# Tuning a minibinder against a phosphomannose isomerase domain

How does a small helical protein grip a surface where greasy and aromatic side chains on β-strands sit among charged groups and loops? It has to bury the nonpolar parts without stranding the polar ones. That was the problem posed by this target, a mannose-6-phosphate isomerase type II C-terminal domain-containing protein from a marine sediment metagenome.

Target sequence: MNNLLRPMYTKKSWGSEIVWAITDHYMAKTVEIEPYKITDLVVYEKKEKHIKVVYGTLVLAIGQCCGDESDLEYFEMPTGWTRYIGPGMMYRYGATHEKVGIEEISSPEMDDAIIITPVDELNFGGSK

Starting binder, 74 residues: DEERARRNSISFFLGILMNKNSSPSLKKLAIEALEELVKEDPSSLKIIAEILAKRGKNLDEFSARALAEIFASN

Here is the predicted structure of the unmutated complex.
């Protein structure tokens, strides 16, 4: 059983993440994206999640696993909107002129992400 | 590196303009983002031009005019 004793904060070049709950059944995370920043393009092998935009307007880029990045579809998600993202979907977030806040509720898998296109080169200095 | 991160951001917003399913409001937001990226670093214009030369497809008249305005202003 992996229980989180206190919030786990991660600073990113594009904003931040706070994991504030982990149980055997779910994980809860807050994501904040600074104006004009984007996140990594990722795919999760098993994790499924629902996201809710809590402030700002999110741009969600989403596509099929193993699809070409040029085939991503882009969705504008204003404050209050929600979306399901299932295993095998390839996606990234972006913000426009305002900061964006997102709450994510997901299945509990940790370290399940496959990073397709990183946004922060410094975090992937081991590229070969 | 900083240039690759900037290229990725520019590619993202240009991708919005080149996606046939993007709404007019989303395209307007993408144009505003590209304007800001150019304001922050004018080298963004070269990156925009490079991506358009390689992948410039599905641009509607609104997007094409807005991009032309960005180039004309710089």
């Amino acid at each position: 059983m992996n229980n989180l004793l206190r919030p786990m904060y991660t600073k990113k070049s594009w904003g931040s993440e706070i994991v504030w709950a982990i149980t055997d059944h779910y994980m809860a995370k807050t994501v904040e994206i600074e104006p004009y920043k984007i996140t990594d393009l990722v795919v999760y092998e098993k994790k499924e999640k629902h996201i809710k935009v809590v402030y700002g307007t999110l741009v969600l880029a989403i596509g099929q696993c193993c699809g070409d990045e040029s085939d991503l579809e882009y969705f504008e998600m204003p404050t209050g909107w929600t979306r399901y993202i299932g295993p095998g979907m390839m996606y990234r977030y972006g913000a426009t002129h305002e900061k964006v806040g997102i709450e994510e509720i997901s299945s509990p898998e940790m370290d399940d992400a496959i990073i397709i296109t990183p946004v922060d080169e410094l975090n992937f200095g081991g590229s070969k | 590196d900083e240039e690759r991160a900037r290229r990725n951001s520019i590619s993202f917003f240009l991708g919005i303009l080149m996606n046939k399913n993007s709404s007019p409001s989303l395209k307007k937001l993408a144009i505003e983002a590209l304007e800001e990226l150019v304001k922050e670093d004018p080298s963004s214009l070269k990156i925009i031009a490079e991506i358009l030369a390689k992948r410039g497809k599905n641009l509607d008249e609104f997007s094409a005019r807005a991009l032309a305005e960005i180039f004309a202003s710089n």

All structures and binding outcomes here were computed, not measured. Each variant added two binder mutations to the current lead, initially the starting design, and was compared with it.

## Ser9→Ala and Glu36→Asp

Ser9, in helix 1, grazed target Tyr36 and Ile38, while Glu36, in helix 2, lay against that tyrosine. The mutations compromised predicted affinity. Ala9 only brushed Ile38, the shorter Asp36 hardly reached Tyr36, and the binder shifted, rearranging its hydrogen bonds. Both side chains may have helped hold it in register.

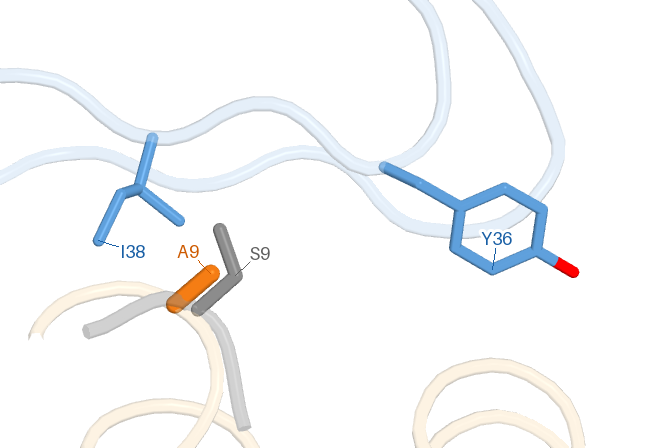
Ser9→Ala beside target Tyr36 and Ile38, with the old side chain gray, the new one orange and target residues blue. The close-ups each come from a single predicted structure, whose polar contacts are dashed; some don't hold up in repeat predictions, and the text doesn't count them.

## Ala5→Asn and Phe12→Met

In helix 1, Ala5 skimmed target Val119, and Phe12 nestled among target Ile38, Val59, Tyr74, Arg92 and Gly94. All told, the variant was predicted to bind more weakly. Asn5 hydrogen-bonded to target Ser13, but Met12 lost Val59. A flexible chain probably filled this pocket less well than a flat ring.

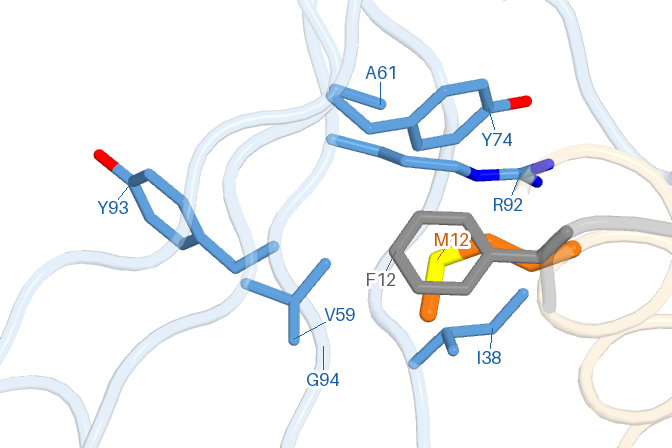
Phe12→Met among target Ile38, Val59, Tyr74 and Arg92.

## Asn19→Glu and Leu29→Phe

Asn19, in the loop after helix 1, touched target Tyr74 and hydrogen-bonded to the backbone of target Leu72. Leu29, in helix 2, met target Glu76 and Thr96. The variant performed worse than the current lead in the model. Glu19 lost the hydrogen bond and Phe29 found no new partners, leaving the cause uncertain.

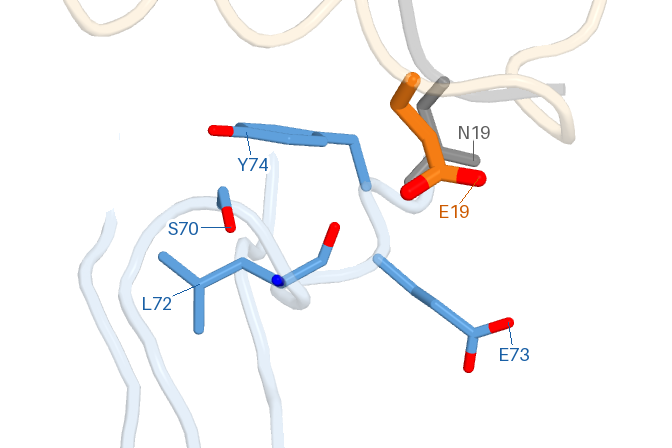
Asn19→Glu near target Leu72 and Tyr74.

## Phe13→Met and Ile16→Phe

Along helix 1, Phe13 lightly touched target Tyr36, Ala95 and Thr96, and Ile16 rested on target Tyr74. The pair severely compromised predicted affinity. No reliable binding arrangement emerged, so crowding by Phe16 was only a guess.

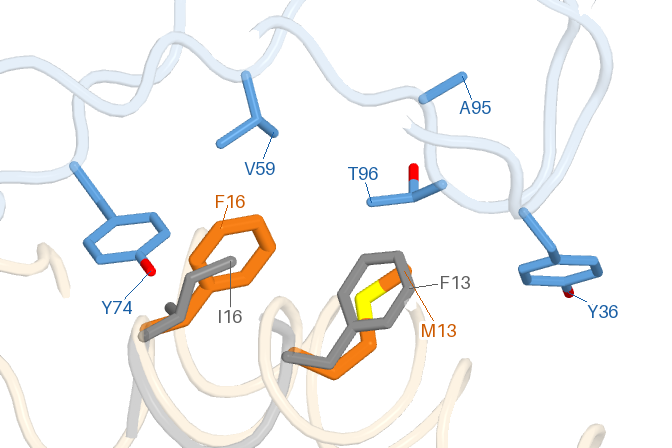
Ile16→Phe and Phe13→Met with target Tyr36, Tyr74 and Thr96.

## Ala5→Arg and Ile16→Val

Ala5 had only its slight contact with target Val119, and Ile16 leaned on target Tyr74. The variant was predicted to bind more strongly and became the current lead. Arg5 reached target Ser13 and Val119 and formed a salt bridge with Asp120, while Val16 retained Tyr74. A long cation plausibly suited this acidic loop, though valine may have contributed.

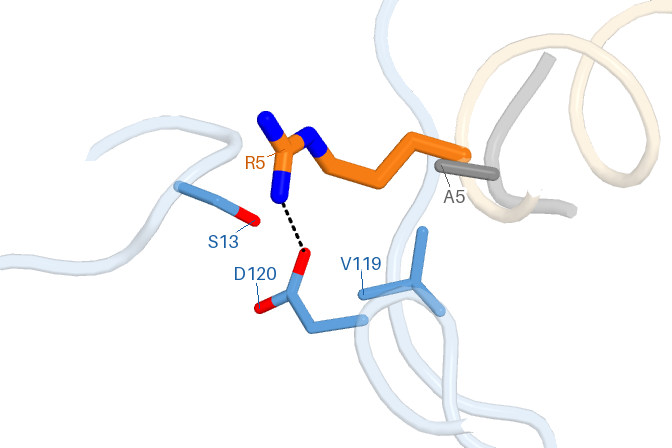
Ala5→Arg with target Ser13, Val119 and Asp120.

## Asn8→Ala and Glu40→Gln

Asn8, in helix 1, hydrogen-bonded to the backbone of target Pro118 and Val119. Glu40, in helix 2, had no consistent partner. The variant outperformed the current lead in the model and replaced it. Ala8 merely grazed target Ile38 and Val119, and Gln40 target Tyr36. The contacts did not explain the gain, although alanine does favor helices more than asparagine.

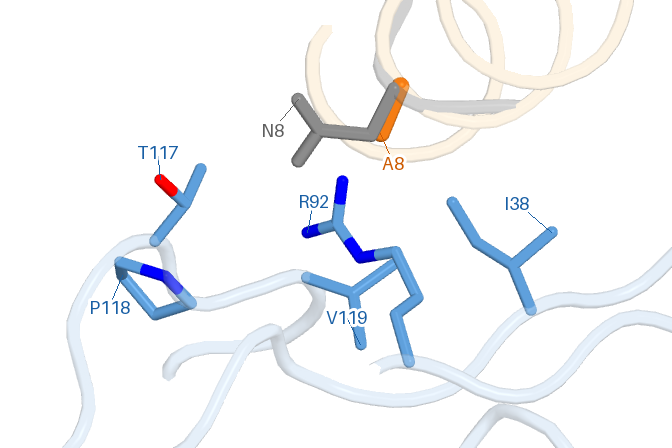
Asn8→Ala near target Ile38, Pro118 and Val119.

## Arg4→Glu and Asn19→Pro

Arg4, early in helix 1, brushed target Pro118, and Asn19 still engaged target Leu72 and Tyr74. The mutations spared predicted affinity, and the lead stayed. Glu4 found target Phe124, Pro19 made no lasting contact, and binder Asn21 lost its hydrogen bond to target Glu73. Those loop interactions seemed dispensable, unless Glu4 compensated.

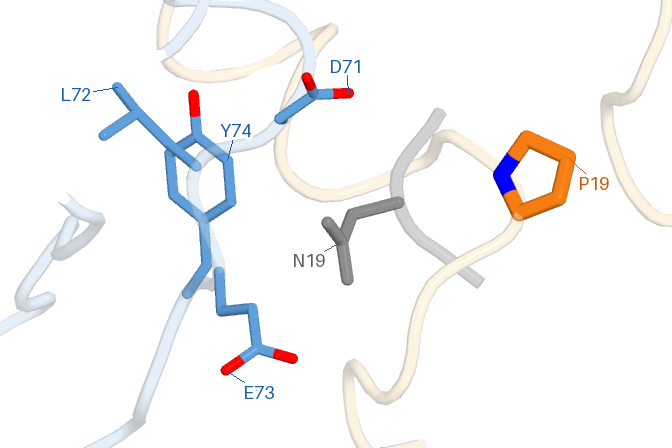
Asn19→Pro beside target Leu72, Glu73 and Tyr74.

## Phe12→Val and Val16→Ile

Phe12 filled its pocket, now also touching target Ala61 and Tyr93, and Val16 sat on target Tyr74. Overall, the variant was predicted to bind far more weakly. The model could not place it with confidence. Since the starting design had accommodated Ile16, losing the ring was the likelier cause.

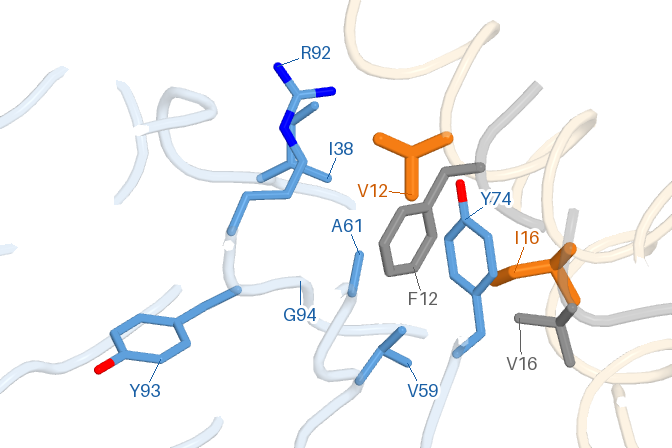
Phe12→Val and Val16→Ile with target Ile38, Val59, Tyr74 and Arg92.

## Arg5→Gln and Leu26→Ala

Arg5 contacted target Ser13 and Val119, while Leu26, in helix 2, covered target Val59, Tyr74, Phe75 and Glu76. Against the target, the variant was computed to trail the current lead. Gln5 hydrogen-bonded to Ser13, but Ala26 scarcely reached even Glu76. Lost hydrophobic cover, lost charge or both could have been responsible.

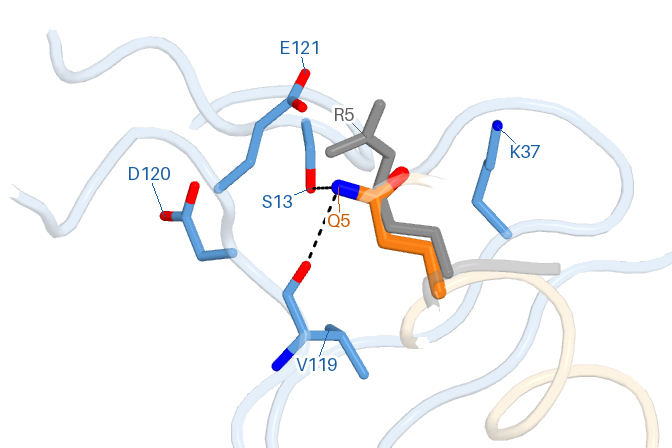
Arg5→Gln near target Ser13, Val119 and Asp120.

## Phe12→Tyr and Asn21→Glu

Phe12 occupied the pocket by target Val59, and loop residue Asn21 hydrogen-bonded to target Glu73. The mutations reduced predicted affinity. Tyr12 added hydrogen bonds to the backbone of target Val59 and Gly94 but lost Ala61 and Tyr93, and Glu21 let go of Glu73. Burying a hydroxyl may have cost more than it returned, or the two glutamates may have repelled each other.

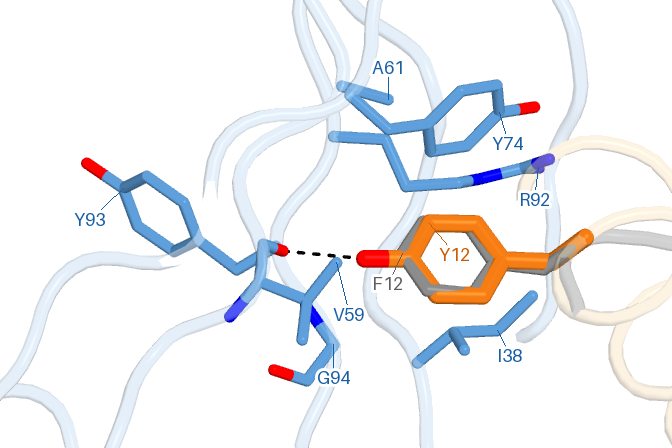
Phe12→Tyr among target Val59, Ala61, Tyr93 and Gly94.

## Asp1→Gly and Gly15→Ser

N-terminal Asp1 had no regular partner, and Gly15, in helix 1, just reached target Tyr74. Expected to bind more strongly, this variant became the current lead. The Gly1 backbone hydrogen-bonded to target Asp120, Ser15 settled against Tyr74, and binder Arg4 engaged target Asp120 and Glu121. Removing an acid near that acidic loop probably helped, as might replacing a helical glycine.

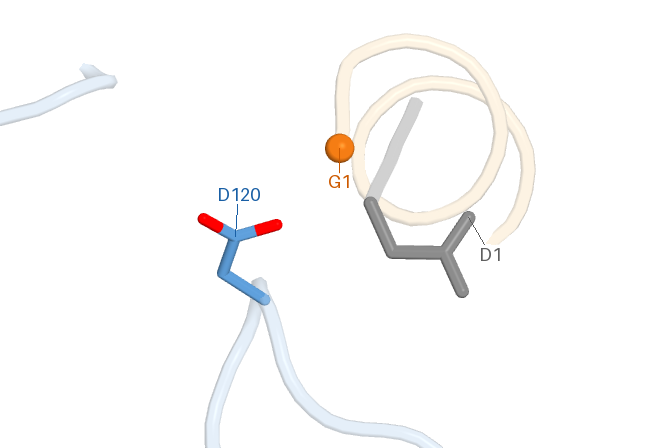
Asp1→Gly beside target Asp120.

## Phe12→Ile and Ser23→Gly

Phe12 sat between target Ile38, Val59 and Tyr74, and loop residue Ser23 skimmed target Glu76. The variant fell far behind the current lead in the model. No dependable complex formed. As with valine, a β-branched side chain seemed a poor substitute for the ring, though Gly23 could also have loosened the loop.

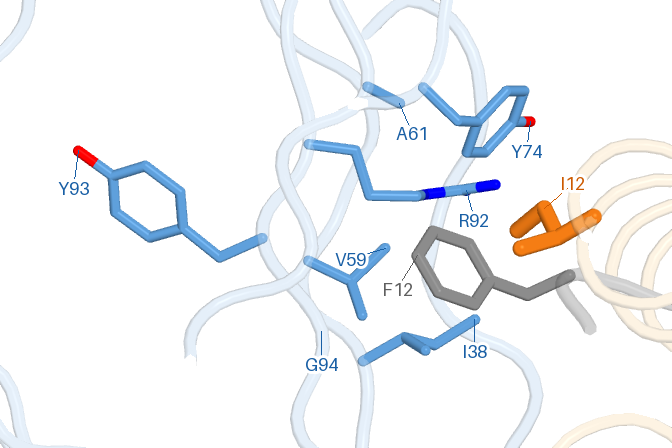
Phe12→Ile among target Ile38, Val59, Tyr74 and Arg92.

## Arg4→Tyr and Asn19→Asp

Arg4 lay along target Asp120 and Glu121, and Asn19 bonded to the backbone of target Leu72. The mutations left predicted affinity about the same and were not kept. Tyr4 held both contacts and added target Val119, while Asp19 switched its hydrogen bond to the backbone of target Tyr74. Both positions appeared adaptable.

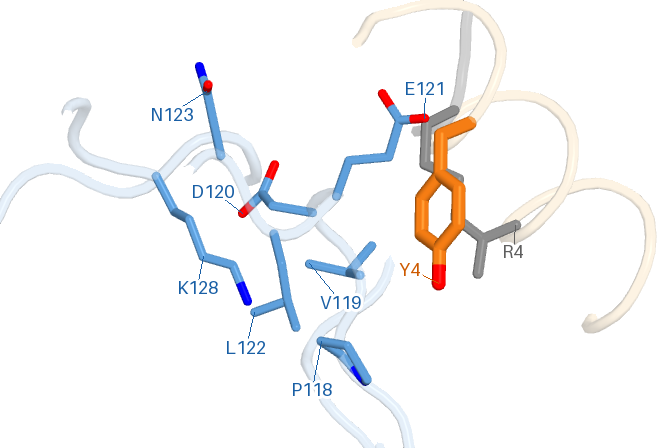
Arg4→Tyr with target Val119, Asp120 and Glu121.

## Arg4→Ala and Lys57→Ser

Arg4 bordered target Asp120 and Glu121, whereas loop residue Lys57 had no steady partner. The variant was predicted to bind no differently, so the lead stood. Ala4 kept only Glu121 and Ser57 remained unengaged, again suggesting that Arg4 contributed little.

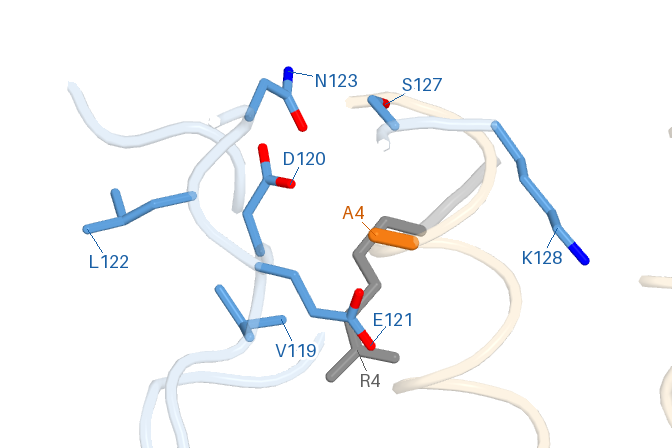
Arg4→Ala beside target Asp120 and Glu121.

## Val16→His and Ser22→Leu

Val16 pressed against target Tyr74, which loop residue Ser22 also brushed. The variant's modelled performance was far below the current lead's. Its placement was unreliable. This echoed the Phe16 variant and hinted that rings fit poorly here, though each came with another mutation.

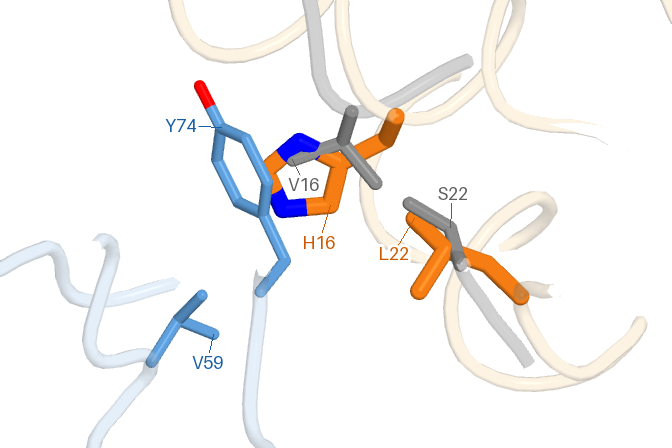
Val16→His and Ser22→Leu near target Val59 and Tyr74.

## Ala8→Ile and Ala33→Met

Ala8 now touched target Val119, and Ala33, in helix 2, met target Tyr36. The mutations compromised predicted affinity. Ile8 added target Ile38, and Met33 added target Thr96 and His97. However, binder Arg5 left target Asp120 and approached the like-charged Lys37, and binder Ser25 lost its hydrogen bond to target Glu76. The extra bulk apparently displaced better interactions.

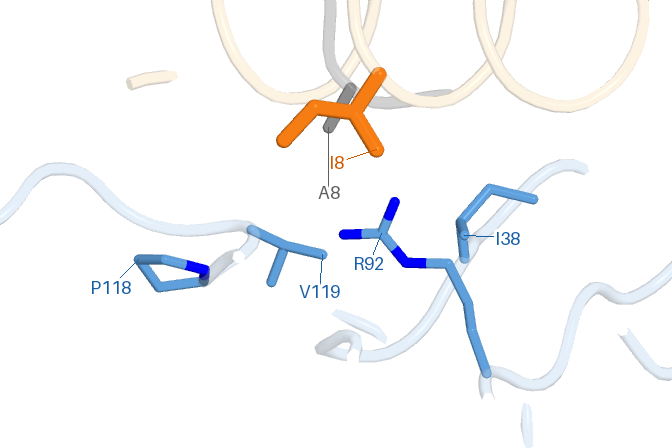
Ala8→Ile near target Ile38 and Val119.

## Arg4→Lys and Phe12→Trp

Arg4 contacted target Asp120 and Glu121, and Phe12 held the pocket by target Val59. The variant was predicted to bind much more weakly. Lys4 kept Asp120, and Trp12 extended to target Ala61 and Tyr93. Given the tolerance at position 4, an oversized indole was the main suspect, though the contacts alone did not explain the drop.

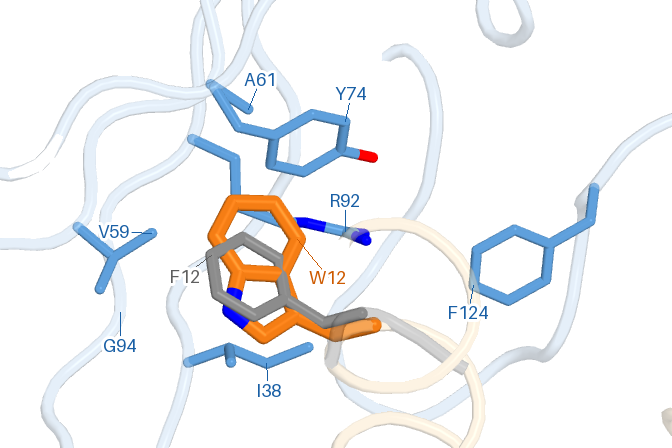
Phe12→Trp among target Ile38, Val59, Ala61 and Tyr74.

## Gly1→Tyr and Arg5→Gln

Gly1 hydrogen-bonded to target Asp120, and Arg5 formed a salt bridge with it while touching target Ser13. In the model, the variant underperformed the current lead. Tyr1 found no stable partner and Gln5 rested only on target Val119, so losing both links to Asp120 was the likely cause.

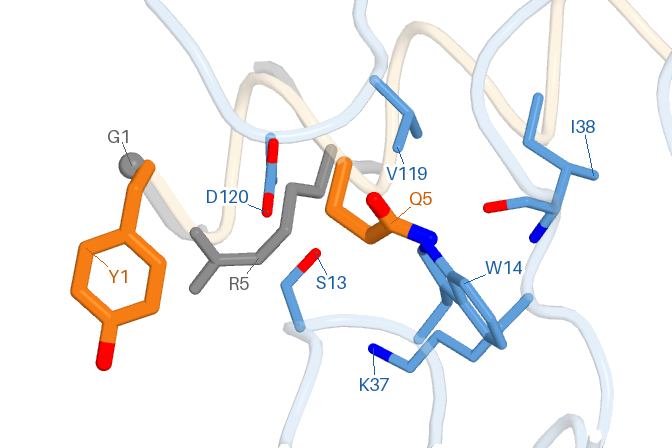
Arg5→Gln and Gly1→Tyr with target Ser13, Val119 and Asp120.

## What the target asks of a binder

The best design carried Asp1→Gly, Ala5→Arg, Asn8→Ala, Gly15→Ser, Ile16→Val and Glu40→Gln. It had a confidently modelled interface and was predicted to bind far better than the start.

Final binder: GEERRRRASISFFLSVLMNKNSSPSLKKLAIEALEELVKQDPSSLKIIAEILAKRGKNLDEFSARALAEIFASN

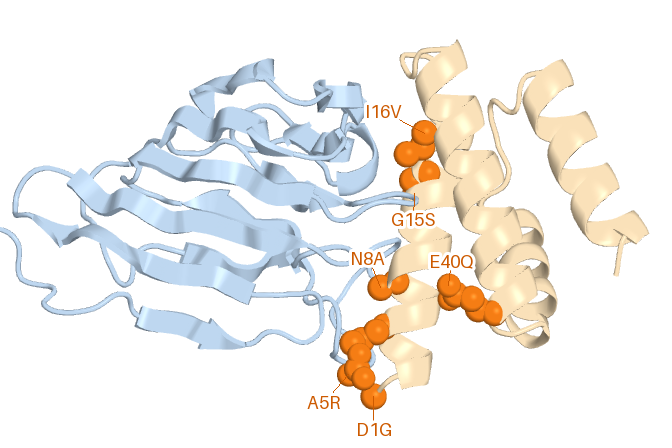
The final complex, with the target pale blue, the binder pale orange and side chains that differ from the start as orange spheres.

With the caveat that mutations always came in pairs, the predictions favored phenylalanine at binder position 12, in the pocket formed by target Ile38, Val59, Tyr74, Arg92 and Gly94. Every variant replacing it fared worse, whether the substitute was smaller, larger or more polar. Around target Tyr74, they favored compact Ser15 and Val16, with Leu26 extending the hydrophobic cover. At target Asp120, they favored Arg5 for its charge and reach, alongside Gly1. Binder Ser9 and Glu36 seemed worth keeping beside target Tyr36.

Binder position 4, and to a lesser degree 19, tolerated varied side chains. The predictions argued against rings at 16, added bulk at 8 and 33 together, and assuming that more contacts meant a better fit.